A phenylalanine near the very end of the target chain stands out in this site, an aromatic ring in a terminal loop beside helices rich in glutamate. The target is a type II secretion system GspF domain-containing protein from Lentisphaerota, possibly just one domain of it, and the binder is an antibody Fv. All structures and binding outcomes here are computed, with no experiment behind them.

Target: MNLPDKQQRNARFWRKFLRLTRGRVPVLRTLEVVAGEENDAAFRAVISSIKEAMEQGTSMSQALRKYPSEFSASVIELVGMAEKSGAWDEILREIVDGLSEGTFE

Starting binder: VH: EVQLVESGGGLVQPKGSLKLSCAASGFFFRVYSMNWVRQAPGKGLEWVARIKNKHSNYVTYYADSVKDRFTISRDDSQSMLYLQMNNLKTEDTAMYYCVRLPRGYWGQGTSVTVSS VL: DIQMTQSPASLSASVGETVTITCRASGNVNGRLAWFQQKQGKSPQLLVYNANNLGDGVPSRFSGSGSGTQYSLKINSLQPEDFGSYYCQHLYGSSYTFGGGTKLEIK

The two are predicted to dock like this:
């Protein structure tokens, strides 16, 4: 799988996250839905691990740090800002756009 | 709303120095790489310099035409981008733009004229 | 640095015509290519990014294509508001070099 395919999968993950968040779906339910739709077994396990960590009280940004090959430091920082501010819709749009454009370097 | 506002341009003599500033707002400045682009009167666009974010160790790149004379820098706490221009030449005369690429959030530009 | 050779440098066409502008890179830019439109006295505006994705609000008569070292911008059914200058830019690697530009004049 080449770099654009991985970037497209990552953008697709966050686009689903954005859609569900705009529909007021709680974050743990969002992770459950996205995991259920994910065809890549390795990435599905990553999503499930993030959900499990959050059920144990770990913040989403902290849970994402366990998987640096899947989530860049820029994405993790934006998630942390959303956690502090509550501005998920705005920040998720920035994550989706930045991944689609390749501007988080 | 995304805004990029350049300042610090003006008239300067050859071999002089000038520091440009760009104030960013409306987006999370510190996670993006940032660029300076210039356009000489009646000429095309020329990429000048790029600075990566903190997570990429603020690595910088320069066009050959400005290397060793210009220094790009940033202050993430103030959401500011800078361009220190030294040993200026008449061919550096241009409108200078602060830009987040590729989506092209462009400021209005700040004009630099290098003339005797 | 990767050099961008844009052609033609200038172009005249009538409203309703289809025009194509090309860019050739001196090395593979891996689809990381953008097209900008600049009207006189204005800042550039994004048309296409990543070779073939339209920017927000860009009319569908614009399209981008290409891969590797060869890229094109196509404008179908030219409108009076399309005159101006067009630039390609690669965003691959260290430098983000622009092409030399194309001035499009409407007859």
């Amino acid at each position: 799988m080449n770099l654009p395919d991985k970037q497209q999968r990552n953008a697709r993950f966050w686009r689903k996250f954005l859609r569900l968040t705009r529909g007021r779906v709680p974050v743990l339910r969002t992770l459950e839905v996205v995991a259920g739709e994910e065809n890549d077994a390795a990435f599905r396990a990553v999503i499930s691990s993030i959900k499990e960590a959050m059920e144990q009280g770990t913040s989403m940004s902290q849970a994402l740090r366990k998987y640096p090959s899947e989530f860049s430091a820029s994405v993790i920082e934006l998630v942390g800002m959303a956690e502090k501010s509550g501005a998920w819709d705005e920040i998720l749009r920035e994550i989706v756009d930045g991944l689609s454009e390749g501007t988080f370097e | 709303e995304v805004q990029l506002v350049e300042s610090g341009g003006g008239l300067v003599q050859p071999k002089g120095s000038l520091k440009l500033s760009c104030a960013a707002s409306g987006f999370f400045f510190r996670v993006y790489s940032m660029n300076w682009v210039r356009q000489a009167p009646g000429k095309g666009l020329e990429w000048v310099a790029r600075i990566k974010n903190k997570h990429s160790n603020y690595v910088t790149y320069y066009a050959d035409s400005v290397k060793d004379r210009f220094t790009i820098s940033r202050d993430d706490s103030q959401s500011m981008l800078y361009l220190q221009m030294n040993n200026l030449k008449t061919e550096d005369t241009a409108m200078y733009y602060c830009v987040r690429l590729p989506r092209g959030y462009w400021g209005q530009g700040t004009s630099v004229t290098v003339s005797s | 640095d990767i050099q961008m050779t844009q052609s033609p440098a200038s172009l005249s066409a009538s409203v309703g015509e289809t025009v194509t502008i090309t860019c050739r890179a001196s090395g593979n830019v891996n689809g990381r290519l953008a097209w900008f439109q600049q009207k006189q006295g204005k800042s550039p505006q994004l048309l296409v990014y990543n070779a073939n994705n339209l920017g927000d609000g860009v009319p569908s008569r614009f399209s981008g294509s290409g891969s590797g070292t060869q890229y094109s911008l196509k404008i179908n059914s030219l409108q009076p508001e399309d005159f101006g200058s067009y630039y390609c830019q690669h965003l691959y690697g260290s430098s983000y070099t622009f092409g030399g530009g194309t001035k499009l004049e409407i007859k």

Numbering is sequential along each chain. Binder residues are marked heavy or light, and unmarked residues are the target's. The phenylalanine is F104, in the loop G102 to E105. Each step alters the template, the best design so far, and is compared with it.

Q: Does heavy R103G leave predicted binding better or worse?

A: Worse. In CDR-H3, heavy R103 packs against E101 and forms a salt bridge with it, whereas glycine hardly reaches it. Heavy N53 gains a hydrogen bond to the F104 backbone, apparently too little to replace the charge pairing. The template stays.

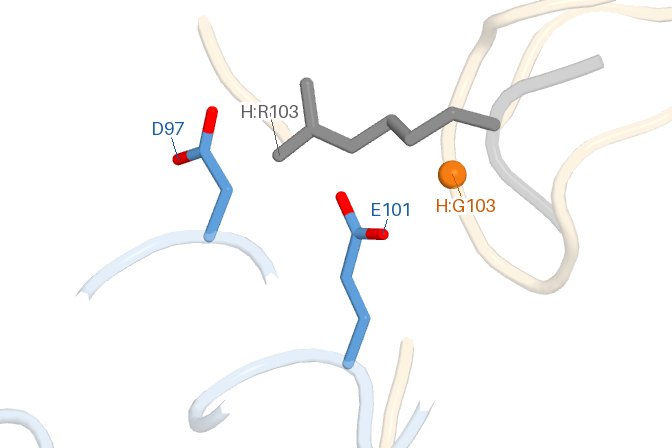
Heavy R103G near D97 and E101, with the old side chain gray, the new one orange and target residues blue. In every panel, a dashed line is a polar contact in that particular model; the text goes by what most predictions agree on, which may be fewer bonds.

Q: Does heavy V31A tend to improve or spoil modelled binding?

A: It tends to spoil it. This CDR-H1 valine rests against S74, E77, L78 and F104, and alanine keeps only F104. Heavy R30 also loses its packing on E77. Despite new links from the heavy F28 backbone to E94 and from heavy R100 to E101, the methyl group probably leaves this patch underfilled.

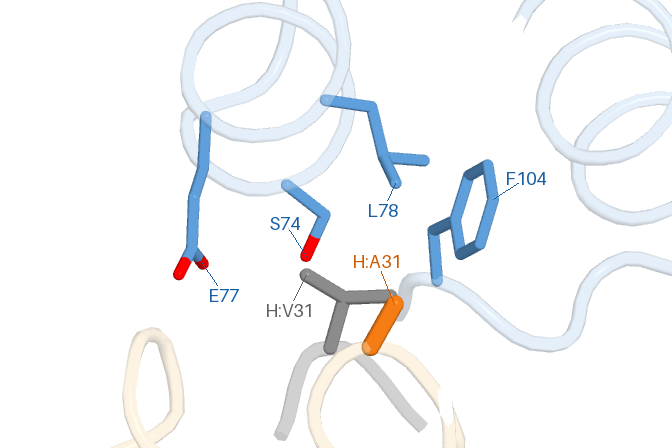
Heavy V31A with S74, E77, L78 and F104.

Q: Is heavy F27Y expected to strengthen the hold on the target?

A: No, predicted binding stays roughly where it is. Either ring at this CDR-H1 position only grazes E94, so the added hydroxyl seems to have little to do. Heavy V31 loses its contact with E77, and the template is unchanged.

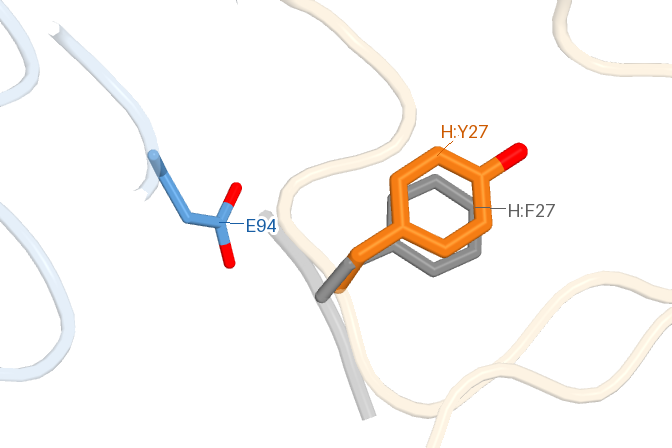
Heavy F27Y beside E94.

Q: Do heavy R30K and heavy R103Y together make predicted binding better or worse?

A: Far worse. In the template, heavy R30 of CDR-H1 packs on E77 and M81 and pairs with the charge of E77, while heavy R103 pairs with E101. The variant cannot be placed reliably on the target. Disturbing both salt bridges may be responsible, but neither substitution can be singled out.

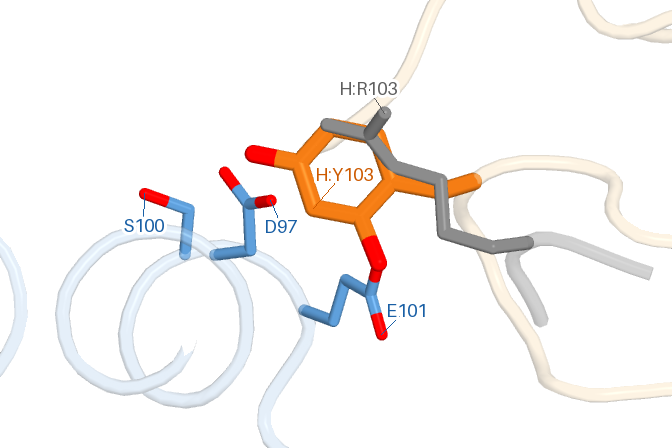
Heavy R103Y with D97, S100 and E101.

Q: Is heavy Y32S likely to improve or spoil binding?

A: It is predicted to improve it. The CDR-H1 tyrosine hydrogen-bonds to E94 and packs on T103 and F104, while serine merely brushes T103. Heavy R30 also loses packing on E77. However, heavy R100 gains a salt bridge with E94, heavy F28 reaches E90, and heavy R50 hydrogen-bonds to the E105 backbone. Removing the ring may let these neighbours settle closer. This becomes the template.

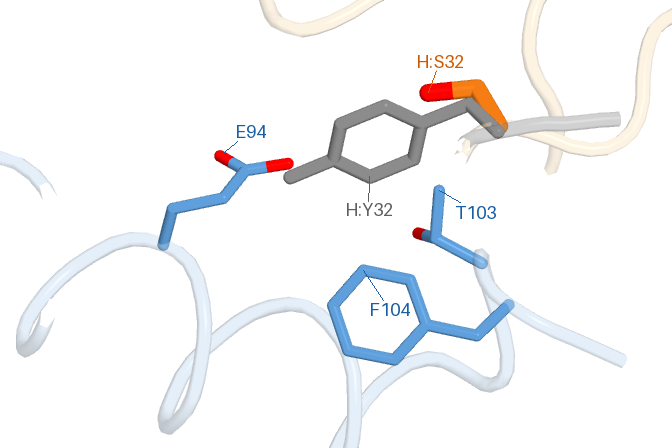
Heavy Y32S with E94, T103 and F104.

Q: Does light R32I strengthen modelled binding?

A: No, it gets weaker. Light R32, in CDR-L1, forms a salt bridge with E105, and isoleucine makes no lasting contact. A short hydrocarbon side chain is presumably a poor partner for this acidic chain end.

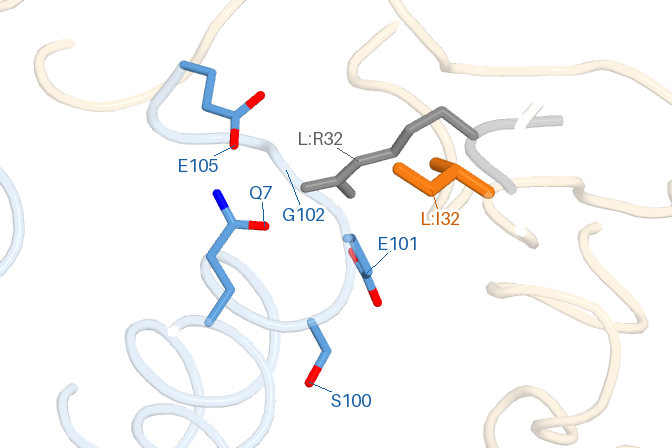
Light R32I with Q7, S100, E101, G102 and E105.

Q: Is binding predicted to be better or worse with heavy S33Y and heavy R100H?

A: Much worse. Heavy S33 in CDR-H1 hydrogen-bonds backbone to backbone with T103 and also bonds to the E105 backbone. Heavy R100 in CDR-H3 pairs with E94 and packs on T103. With both replaced, no dependable arrangement emerges. Tyrosine might crowd the loop, and histidine is shorter than arginine and mostly neutral, but their effects cannot be separated.

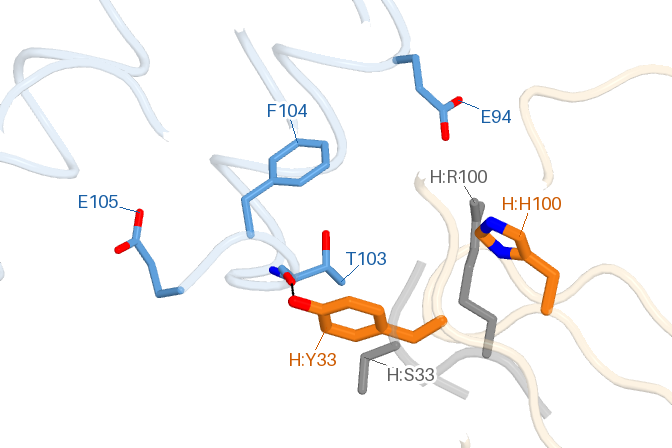
Heavy S33Y and heavy R100H with E94, T103, F104 and E105.

Q: Does light N50G help or harm computed binding?

A: It harms it. The CDR-L2 asparagine hydrogen-bonds to the backbone of S100, and glycine holds on to nothing. The amide likely helps secure the end of the target helix.

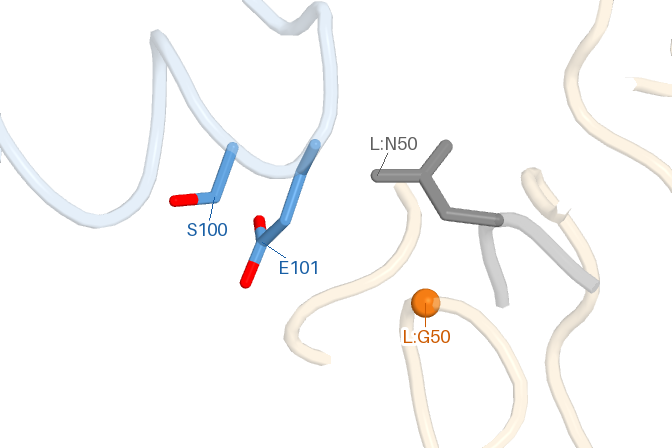
Light N50G near S100 and E101.

Q: Does heavy V31I tighten the predicted grip?

A: No, it loosens it. Valine in this template touches S74, L78 and F104. Isoleucine, though larger, loses S74, and heavy R50 loses its bond to the E105 backbone. Shape may matter here as well as size.

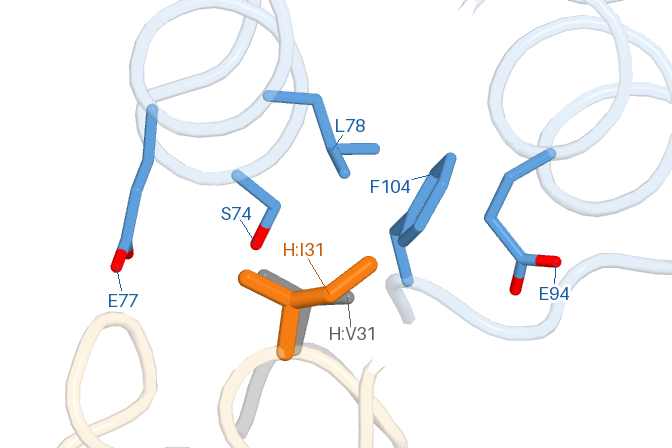
Heavy V31I with S74, E77, L78, E94 and F104.

Q: Does heavy V31T leave modelled binding better or worse?

A: Worse. Threonine retains only L78 from valine's contacts, while heavy R50 lets go of E105 and heavy R100 of T103. Its shape resembles valine's, so the hydroxyl probably suits the hydrophobic surface of L78 and F104 poorly.

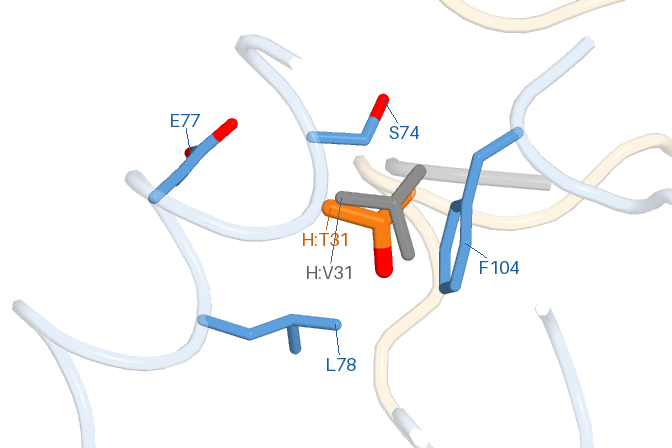
Heavy V31T with S74, E77, L78 and F104.

Q: Is heavy R50L expected to improve or spoil binding?

A: The prediction is that it spoils it. Heavy R50, in CDR-H2, donates a hydrogen bond to the E105 backbone, which a leucine side chain cannot do. Heavy S33 gains a bond to the T103 backbone, seemingly without making up the loss.

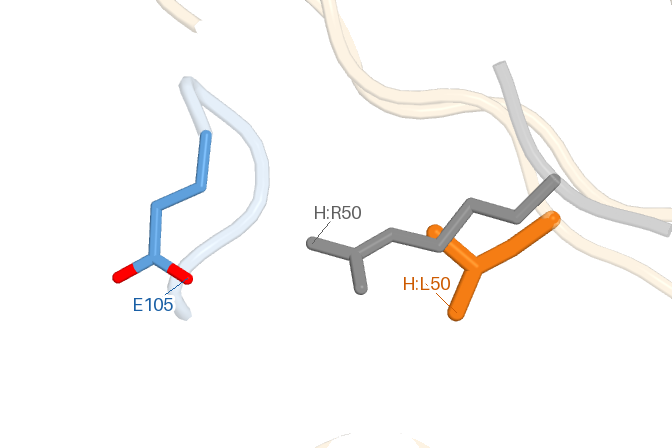
Heavy R50L beside E105.

Q: Do heavy S33A and heavy R103P strengthen predicted binding?

A: No, it becomes far weaker, and the variant's position on the target is uncertain. Alanine lacks the hydroxyl of heavy S33, which bonds with the terminal loop. Proline removes the charge facing E101 and constrains the CDR-H3 backbone. Either or both could be the cause.

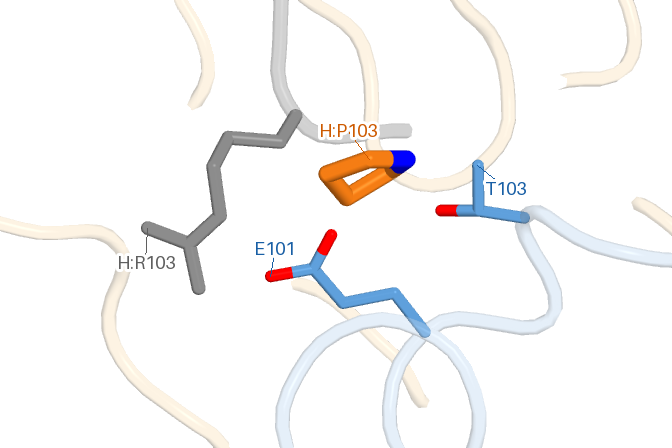
Heavy R103P with E101 and T103, the variant laid onto the earlier design's pose.

Q: Is computed binding better or worse with heavy N53R?

A: Worse. Arginine at this CDR-H2 position keeps asparagine's hydrogen bond to S74, and it also packs on F104 and bonds to its backbone. Yet heavy S33 loses its backbone pairing with T103, heavy R50 its bond to E105, and heavy H55 its packing on S74. The long side chain appears to gain its contacts at its neighbours' expense.

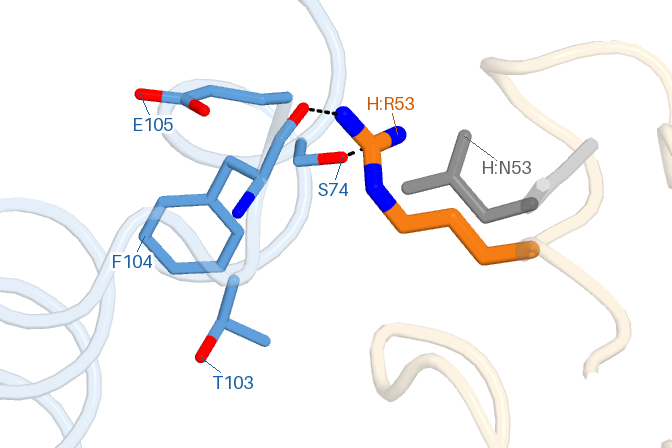
Heavy N53R with S74, T103, F104 and E105.

Q: Does heavy H55S tend to improve or spoil predicted binding?

A: It tends to spoil it. The CDR-H2 histidine packs on A73 and S74 and hydrogen-bonds to E77. Serine keeps A73 and bonds to S74 instead, suggesting that the ring's reach to E77 is worth more.

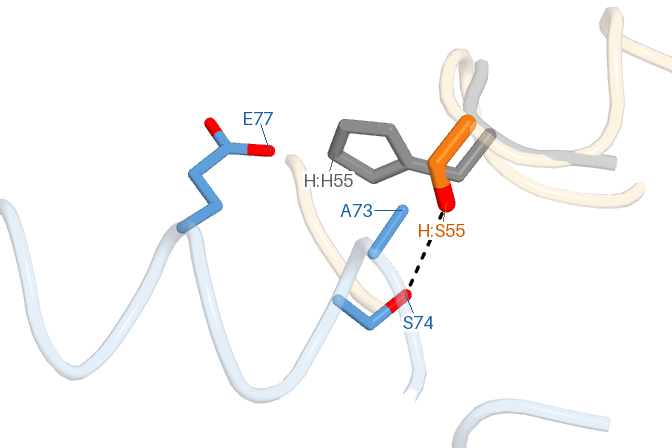
Heavy H55S with A73, S74 and E77.

Q: Are heavy R50S and heavy L101Y together expected to strengthen binding?

A: No, they are predicted to weaken it. Serine loses the arginine's bond to the E105 backbone. In CDR-H3, leucine scarcely meets T103, whereas the tyrosine bonds to it through its own backbone. Heavy S33 gains a bond to the T103 backbone, but heavy R100 stops packing on T103. The result agrees with heavy R50L, though the tyrosine's share is unknown.

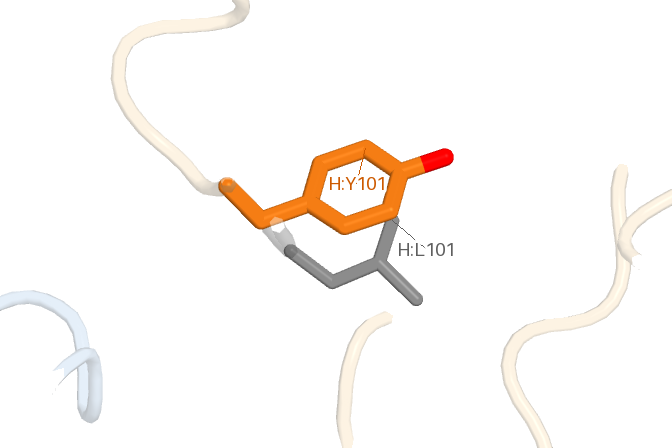
Heavy L101Y, with no target residue close enough to be drawn.

Q: Does heavy S56K leave predicted binding better or worse?

A: Better. The CDR-H2 serine just skims F104, while lysine packs against E105. Its length and positive charge plausibly suit the acidic chain end, although no salt bridge appears. This becomes the template.

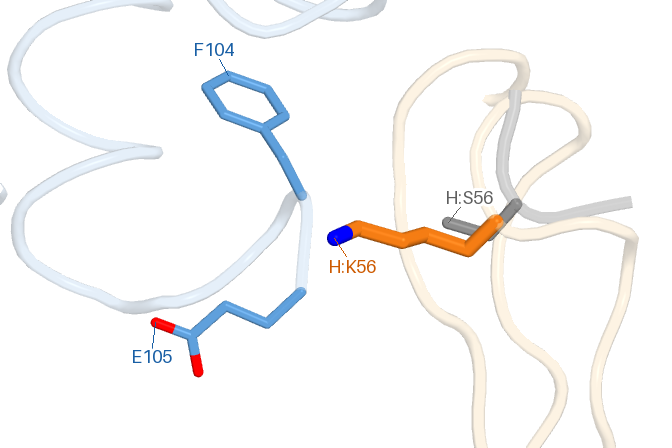
Heavy S56K with F104 and E105.

Q: Do heavy V31F and heavy R103K improve or spoil modelled binding?

A: They improve it. Phenylalanine keeps valine's contacts with S74, L78 and F104 and adds E77 and M81, so a flat ring may fill this patch as alanine, isoleucine and threonine do not. Heavy R103 in this template pairs with both D97 and E101. Lysine keeps the D97 bridge and packs on E101, whose charge heavy R100 now pairs with. Heavy S33 gains packing and a hydrogen bond with T103, while light Y49, in the framework, loses E101. Credit belongs to the pair, and both are kept.

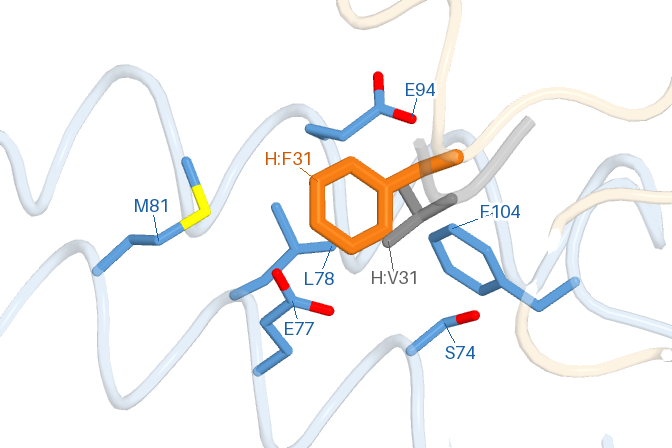
Heavy V31F with S74, E77, L78, M81, E94 and F104.

The best design carries heavy V31F, Y32S, S56K and R103K. It is predicted to bind far better than the start, with a confidently modelled interface.

Final binder: VH: EVQLVESGGGLVQPKGSLKLSCAASGFFFRFSSMNWVRQAPGKGLEWVARIKNKHKNYVTYYADSVKDRFTISRDDSQSMLYLQMNNLKTEDTAMYYCVRLPKGYWGQGTSVTVSS VL: DIQMTQSPASLSASVGETVTITCRASGNVNGRLAWFQQKQGKSPQLLVYNANNLGDGVPSRFSGSGSGTQYSLKINSLQPEDFGSYYCQHLYGSSYTFGGGTKLEIK

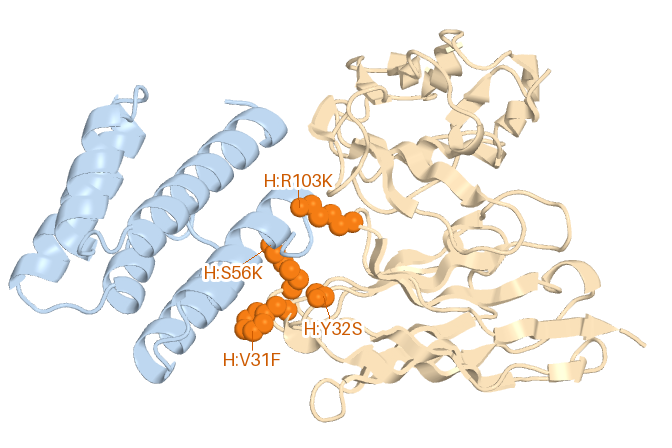
The final complex, with the target pale blue, the binder pale orange and side chains that differ from the start as orange spheres.

The predictions favor hydrophobic cover for L78, M81 and F104, surrounded by positive charge. In the best design, heavy F28 and F31 supply the cover. Heavy R30 pairs with E77, heavy R100 with E94 and E101, heavy K103 with D97, and light R32 with E105, against which heavy K52 and K56 also pack.

They also favor small residues at heavy 32 and 33, with heavy S33 bonding to T103, and hydrogen-bonding side chains at heavy N53 for S74, heavy H55 for E77 and light N50 for the S100 backbone. Heavy R50 seems worth keeping, although its E105 bond is absent from the final model.

The predictions argue against removing charge from heavy 50, heavy 103 or light 32, against small or polar replacements at heavy 31, and against added bulk, as at heavy 53, that costs its neighbours their hold on the target's terminal loop.